User: The target is an EAL domain-containing protein from Pseudomonadaceae.

Target sequence: MSQGLAGYRVELRRLNLNEILVAVYHAHQSIKLTQRILTNEQASNPFLLNTVVAAMRVEADAVGLFIEIPIAQDCLTA

Starting antibody Fv, with the heavy chain (HC) and light chain (LC) each numbered sequentially: VH: EVQLQQSGPGLVKPSQTLSLTCAISGDSITSSRVAWNWIRQSPSRGLEWLGRTLYKSRWHNDYAVSVKSRITINPDTSKNQFSLQLNSVTPEDTAVYYCARRRYVIDDNTLKSGLDVWGQGTMVTVSS VL: QAVVTQPASVSGSPGQSITISCTGTSSDVGNLDSVSWYQQHPGKAPKLIIYEVNERASGISYRFSGSKSGNTASLTISGLQAEDEANYYCSSGPAFPSFGGGTKVTVL

The two are predicted to dock like this:
Amino acid sequence: MSQGLAGYRVELRRLNLNEILVAVYHAHQSIKLTQRILTNEQASNPFLLNTVVAAMRVEADAVGLFIEIPIAQDCLTA
Amino acid sequence: EVQLQQSGPGLVKPSQTLSLTCAISGDSITSSRVAWNWIRQSPSRGLEWLGRTLYKSRWHNDYAVSVKSRITINPDTSKNQFSLQLNSVTPEDTAVYYCARRRYVIDDNTLKSGLDVWGQGTMVTVSS
Amino acid sequence: QAVVTQPASVSGSPGQSITISCTGTSSDVGNLDSVSWYQQHPGKAPKLIIYEVNERASGISYRFSGSKSGNTASLTISGLQAEDEANYYCSSGPAFPSFGGGTKVTVL
Repeated sequence: MSQGLAGYRVELRRLNLNEILVAVYHAHQSIKLTQRILTNEQASNPFLLNTVVAAMRVEADAVGLFIEIPIAQDCLTA
Repeated sequence: EVQLQQSGPGLVKPSQTLSLTCAISGDSITSSRVAWNWIRQSPSRGLEWLGRTLYKSRWHNDYAVSVKSRITINPDTSKNQFSLQLNSVTPEDTAVYYCARRRYVIDDNTLKSGLDVWGQGTMVTVSS
Repeated sequence: QAVVTQPASVSGSPGQSITISCTGTSSDVGNLDSVSWYQQHPGKAPKLIIYEVNERASGISYRFSGSKSGNTASLTISGLQAEDEANYYCSSGPAFPSFGGGTKVTVL
């Protein structure tokens, strides 16, 4: 999971006996970019999990560019 | 008010290139947090997303896998327009083609979006 | 890419409420994300009604509402009126949308 979504902040939360929420946030801001609800089968089967993670990565990359990085570091160097 | 006005020929011969243009008024093609899309609609395939272009520091293009080898979307900043080229067309490419804006907003710590403005549509028939 | 499915048709009488479902498959990509709903009258372009599951687009009547439970999103039209007779499409995906096949709403 972590390598497939490197560069993002990932949160996992069990919703019930069969479902796990995976939420992907921007690395530096608390803005959710995409999410999925995984079944226990999807979370435990490496092939199914890799497929879902790959799809989430493509979505996160496609929309994450709309999030601006804070410029506080530029102000300190000026 | 944002409007998208489409233009381009409605009849294209097989193996040739389909070419359409979408002119933007009331917004800029380089506006932040928007993407400019092409979508088509046919009885056999329904609504089908084809690709997008957007400006963030540079132009970014993404294309649907189904057409990626044949499609080009070109922004034109000076005319405030973007175009669609689809090469090597067949009758399977017969459809109504739409351009559309997807607008992104940050609300409740979530990046939200929708295709909020559409062009009028262009019927393109691919036939001998 | 996620495949989303909708019923082919739904009908109701004026003043009633109807619900249109949009169900994602989980075979390759997972469940629904960033769900939008579009209304299309014959000969017209689609029009955004609901985005991000339950947010009304600007100028859209409160009679339209959206929800999601599990892998199914729903569009509800309350107080059904003749002008609501149209095709309705859901989409899933925040950048590269997959559209449902559409639902024809008939007002009886």

Model: Every structure and every effect on binding described here comes from a prediction, not a measurement.

User: What happens with HC R33Y, HC N109Y and LC G30L together?

Model: Computed binding goes up, and this candidate becomes the template. In CDR-H1, HC Y33 keeps the arginine's contact with target F66 and adds a hydrogen bond to its backbone, as does HC K56. In CDR-H3, HC Y109 retains the main-chain hydrogen bond to target K32. In CDR-L1, LC L30 grazes target R36, where glycine had no steady contact, while LC D33 loses its salt bridge to R36. A firmer hold around F66 may help, but no single mutation can be credited.

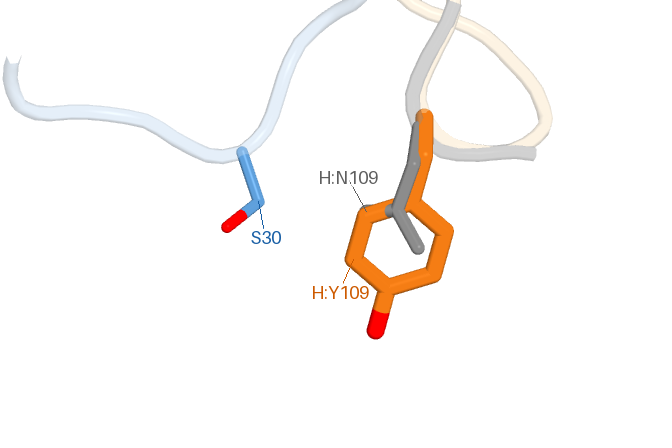
HC N109Y is shown near target S30, with the old side chain gray, the new one orange and target residues blue. These views use one predicted model apiece and draw its polar contacts as dashes; a bond that most other predictions lack is treated as absent in the text.

User: How about HC Y33K, HC L54A and LC S26D?

Model: The set is predicted to be neutral, so the template stays. HC K33 only brushes target F66 and E68, and the smaller HC A54 in CDR-H2 keeps F66 but loses target L65. LC residue 26 skims target Q42 either way. Both HC Y33 and HC K56 had bonded to the F66 backbone, and losing those bonds costs nothing evident, which the contacts do not explain.

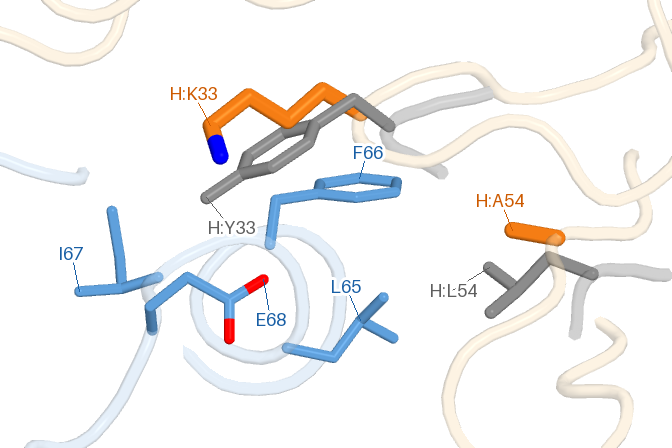
HC Y33K and HC L54A are shown with target L65, F66, I67 and E68.

User: And HC Y33R and HC Y109N, combined with LC P94R?

Model: This candidate ranks lower and is dropped. The two HC reversions preserve their hydrogen bonds to the target backbone. In CDR-L3, LC P94 lay against target E59 and V63, whereas arginine leaves V63 and extends to target L33 and T34. The antibody shifts, and HC Y104 also loses V63. Uncovering that hydrophobic helix residue may contribute to the decline.

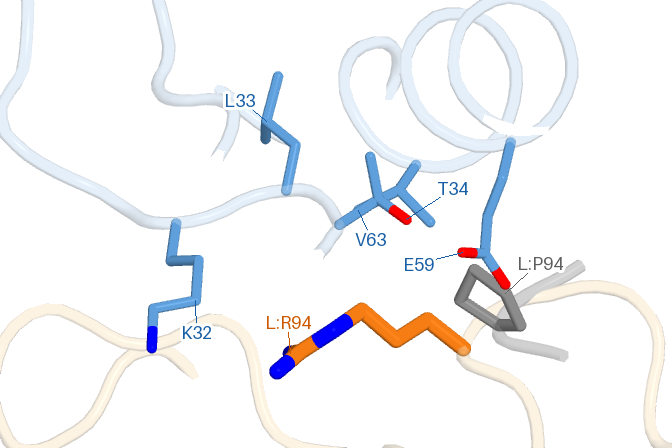
LC P94R is shown with target K32, L33, T34, E59 and V63.

User: What do HC L111D, LC N31Y and LC A95L do?

Model: The modelled interaction gets much weaker, with no reliable placement of the antibody. In the template, HC L111 in CDR-H3 covers target V63 and I67, LC N31 hydrogen-bonds to target T34 and E59, and LC A95 lightly meets target A62 and V63. A charge on a hydrophobic patch could be costly, as could extra bulk at either LC position, but these effects cannot be separated.

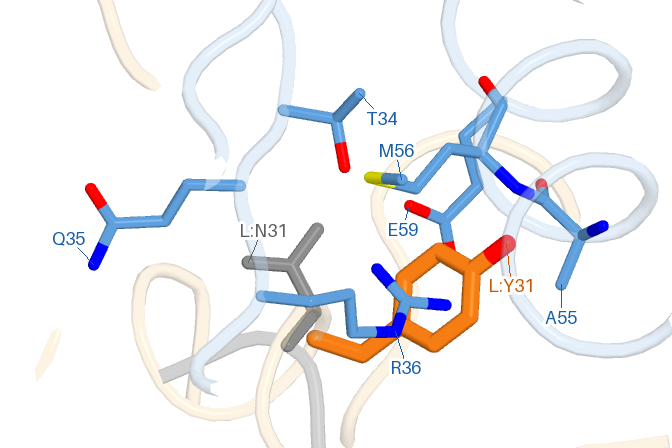
LC N31Y is overlaid on the template's pose, with target T34, Q35, R36, A55, M56 and E59.

User: What about HC Y33W alone?

Model: Computed binding is essentially unchanged, and tyrosine stays. Tryptophan gives up the hydrogen bond to target F66 but rests against both F66 and target I67, while HC I106 and HC L111 lose I67. With arginine and lysine also accommodated in other candidates, this position appears fairly tolerant.

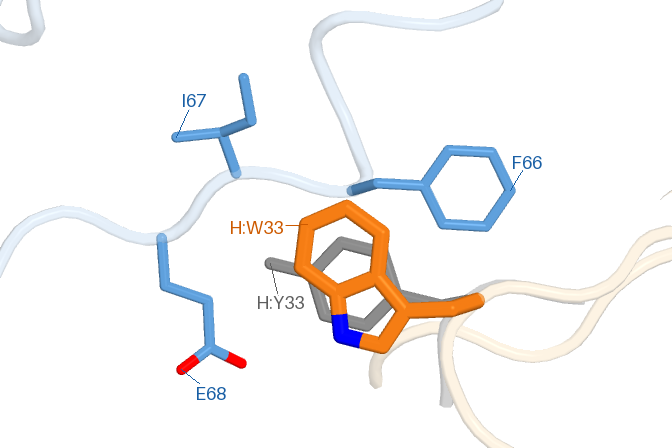
HC Y33W is shown with target F66, I67 and E68.

User: How does the combination of HC Y109H, HC L111V and LC V29S fare?

Model: It ranks far lower. Both HC positions keep their main-chain bonds to target K32, but the shorter HC V111 trades target I67 for L33. LC V29 lay against target R36 and bonded to it through its backbone, while serine only skirts target T39 and Q42. The antibody moves, and HC R52 loses target A62. Pairing with the target strand at K32 seems insufficient to hold the rest in place.

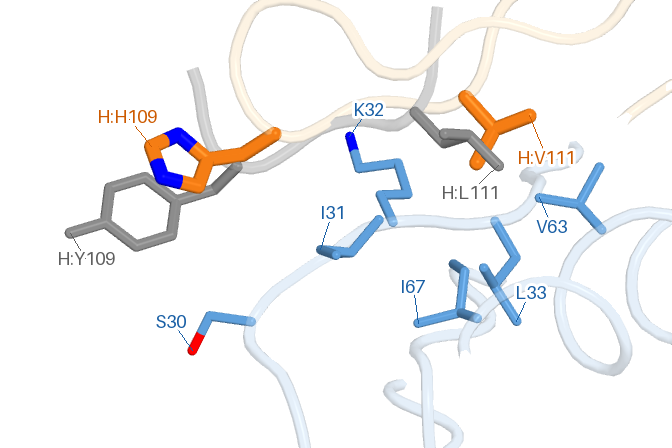
HC L111V and HC Y109H are shown with target S30, I31, K32, L33, V63 and I67.

User: What is the effect of HC R52P, HC L54R and LC V29N?

Model: They are predicted to be strongly deleterious, leaving the binding mode uncertain. Proline cannot donate the hydrogen bond that HC R52 makes to the backbone of target A62, and it may distort CDR-H2. The other mutations put polar groups where HC L54 met target L65 and F66 and where LC V29 met target R36. Any of these could be responsible.

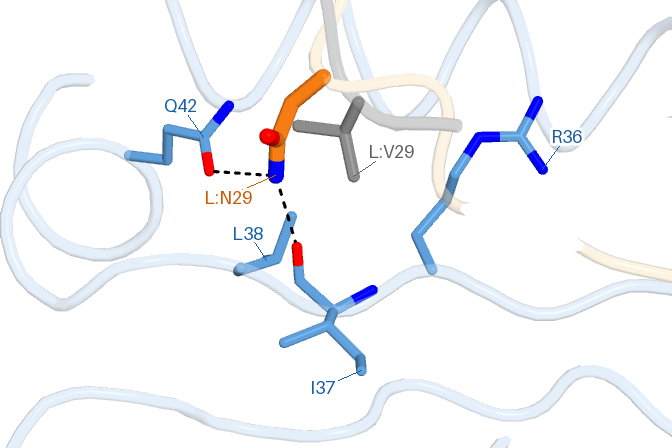
LC V29N is shown with target R36, I37, L38 and Q42.

User: What does LC P94R do by itself?

Model: Computed binding goes down. Arginine again leaves target V63, keeping a backbone bond to target E59 and reaching target L33 and K32, whose positive charge it shares. HC Y33 and HC K56 lose their bonds to target F66. The compact proline ring probably both shapes CDR-L3 and fits the target helix, and its loss could account for the earlier candidate with this mutation too.

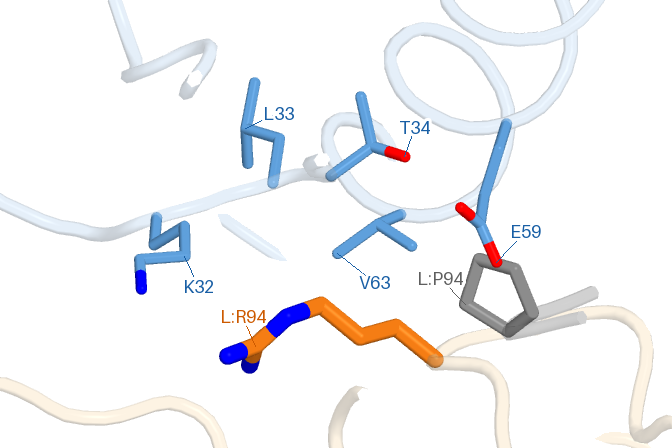
LC P94R is shown with target K32, L33, T34, E59 and V63.

User: And HC Y104W?

Model: The modelled interaction becomes far weaker, and no dependable complex emerges. HC Y104 in CDR-H3 lays its ring against target V63 and F66. Tryptophan is also aromatic, but larger and without the hydroxyl, so the site may need a close match to tyrosine.

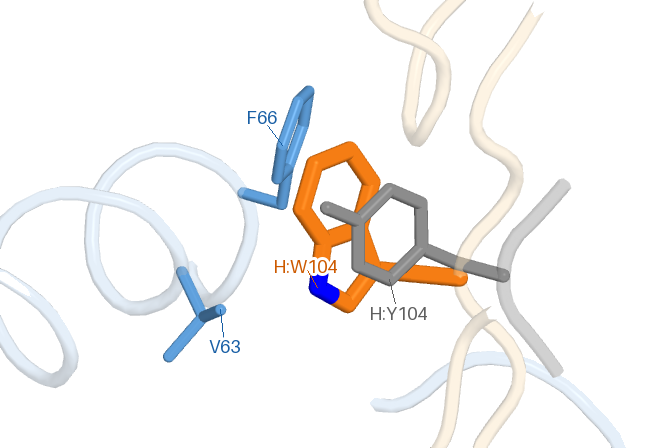
HC Y104W is shown with target V63 and F66.

User: What comes of HC T110G?

Model: It is predicted to be deleterious. The threonine only grazes target I31 and K32, and glycine makes no lasting contact. Farther away, HC Y104 loses target V63, and HC Y33 and HC K56 lose their bonds to target F66. Since this residue lies between the two that pair with target K32, a flexible glycine may loosen CDR-H3.

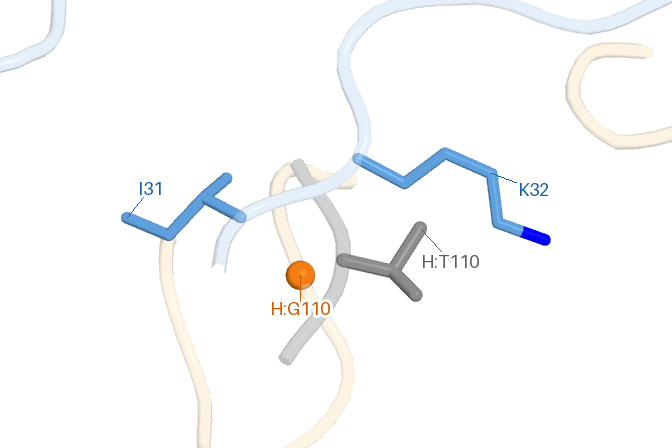
HC T110G is shown with target I31 and K32.

User: How do HC Y104F, LC N31G and LC P94I compare with the template?

Model: Computed binding falls sharply. HC F104 still contacts target V63 and F66, and LC I94 still contacts target E59 and V63. LC G31, however, has no amide to bond with target T34 and E59, and merely brushes target R36. Those lost bonds are one possible cause, though the missing hydroxyl or proline ring could also matter.

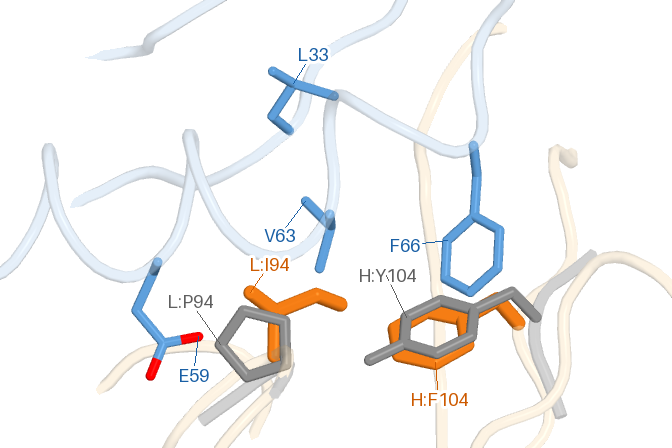
LC P94I and HC Y104F are shown with target L33, E59, V63 and F66.

User: What about HC Y109W, HC L111D and LC N31V?

Model: This candidate ranks much lower and has no trustworthy docked structure. Aspartate again replaces the leucine over target V63 and I67, valine cannot make the side-chain bonds of LC N31, and tryptophan adds bulk beside target K32. Both candidates with HC L111D also change LC N31, so neither position can be singled out.

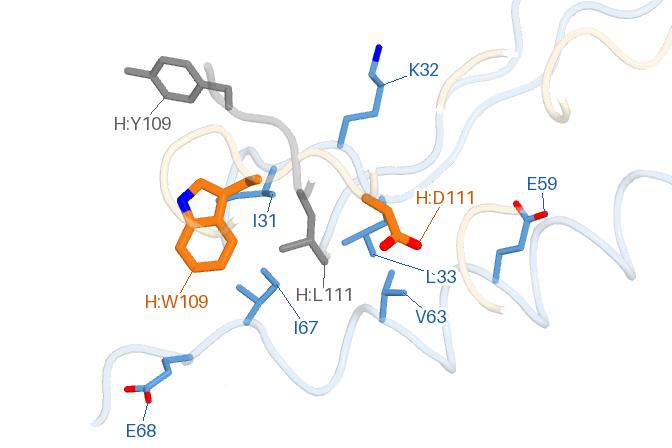
HC Y109W and HC L111D are overlaid on the template's pose, with target I31, K32, L33, E59, V63, I67 and E68.

User: And HC Y104R on its own?

Model: It is predicted to be highly deleterious, and the antibody's position is again unresolved. A flexible, charged chain replaces the ring against target V63 and F66. Together with the tryptophan result, this suggests that the hydrophobic site is selective for both shape and chemistry.

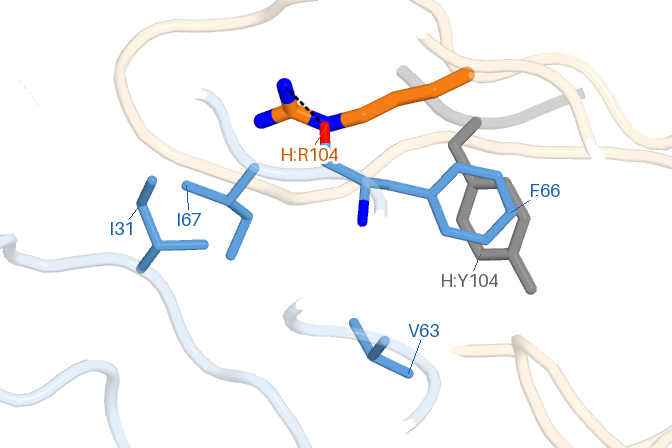
HC Y104R is shown with target I31, V63, F66 and I67.

User: What happens with LC V29E, LC L30I and LC P94L?

Model: The modelled interaction weakens greatly. LC E29 forms no salt bridge with target R36 and loses the valine's close contact and backbone bond. LC I30 skims target Q35 instead of R36. LC L94 keeps target V63 but leaves E59, and HC Y33 and HC K56 lose their bonds to target F66. Both LC loops may be disturbed, in unknown proportions.

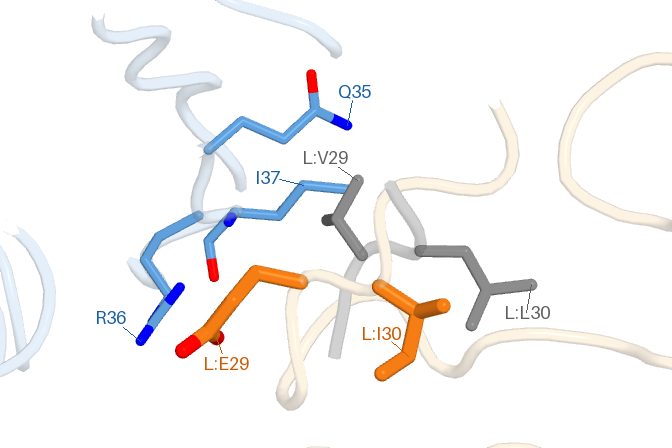
LC V29E and LC L30I are shown with target Q35, R36 and I37, with the template overlaid on the new pose.

User: How about HC A35M, HC L111I and LC P94K?

Model: Computed binding goes down. HC M35 reaches target A62 and F66, where alanine hardly met F66, but HC R52 loses A62. HC I111, like valine earlier, exchanges target I67 for L33, and LC K94 swaps target V63 for T34. The methionine's added contact may be outweighed by these losses.

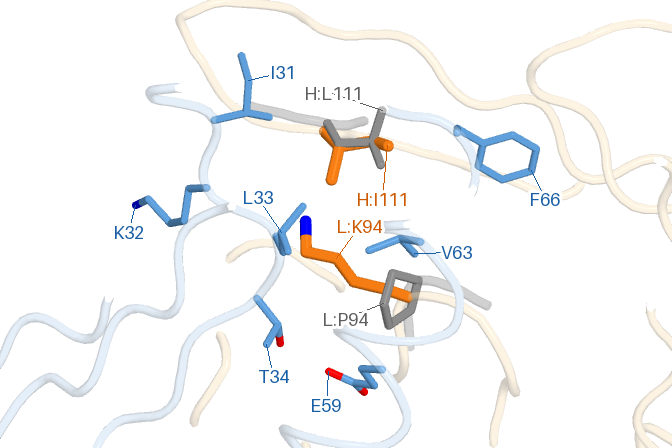
HC L111I and LC P94K are shown with target I31, K32, L33, T34, E59, V63 and F66.

User: What does LC D33S do?

Model: The modelled interaction gets stronger, making this candidate the template. The CDR-L1 aspartate formed a salt bridge with target K32 and a hydrogen bond to target Q35. Serine instead hydrogen-bonds to target R36 and E59, while LC V29 moves from R36 to target T51. In the starting design the aspartate sat close to the like-charged E59, so a small neutral hydroxyl plausibly suits this spot because it can partner either charge.

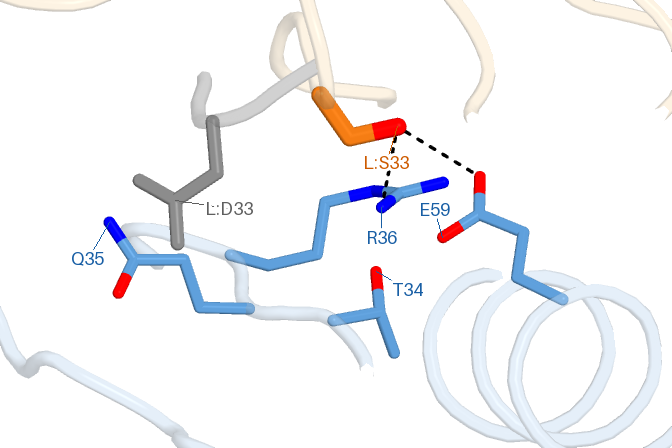
LC D33S is shown with target T34, Q35, R36 and E59, with the previous template overlaid on the new pose.

User: Which design is best overall?

Model: The one carrying HC R33Y, HC N109Y, LC G30L and LC D33S. It ranks higher than the start, and its predicted interface is moderately confident.

Final sequence: VH: EVQLQQSGPGLVKPSQTLSLTCAISGDSITSSYVAWNWIRQSPSRGLEWLGRTLYKSRWHNDYAVSVKSRITINPDTSKNQFSLQLNSVTPEDTAVYYCARRRYVIDDYTLKSGLDVWGQGTMVTVSS VL: QAVVTQPASVSGSPGQSITISCTGTSSDVLNLSSVSWYQQHPGKAPKLIIYEVNERASGISYRFSGSKSGNTASLTISGLQAEDEANYYCSSGPAFPSFGGGTKVTVL

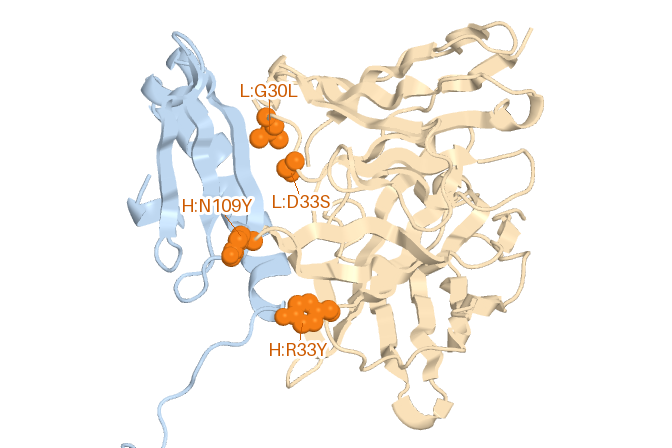
The whole final complex shows the target in pale blue and the binder in pale orange, with side chains that differ from the start as orange spheres.

User: What does this target want from a binder?

Model: The predictions favor hydrophobic cover for target A62, V63, L65, F66 and I67. Single mutations most clearly support tyrosine at HC 104 and proline at LC 94. Leucine at HC 111 and the arginine at HC 52, which bonds to the A62 backbone, also look worth keeping, though they were only changed in combinations. HC L54, H60 and I106 and LC F96 complete this cover, and HC 33 accepts either tyrosine or tryptophan.

Along the target strand, the predictions favor main-chain pairing of HC 109 and 111 with K32, with threonine between them. Around target R36 and E59, they favor neutral polar side chains, namely serine at LC 33 and probably asparagine at LC 31, with valine nearby at LC 29. They disfavor tryptophan or arginine at HC 104, glycine at HC 110, arginine at LC 94 and, less certainly, aspartate at HC 111.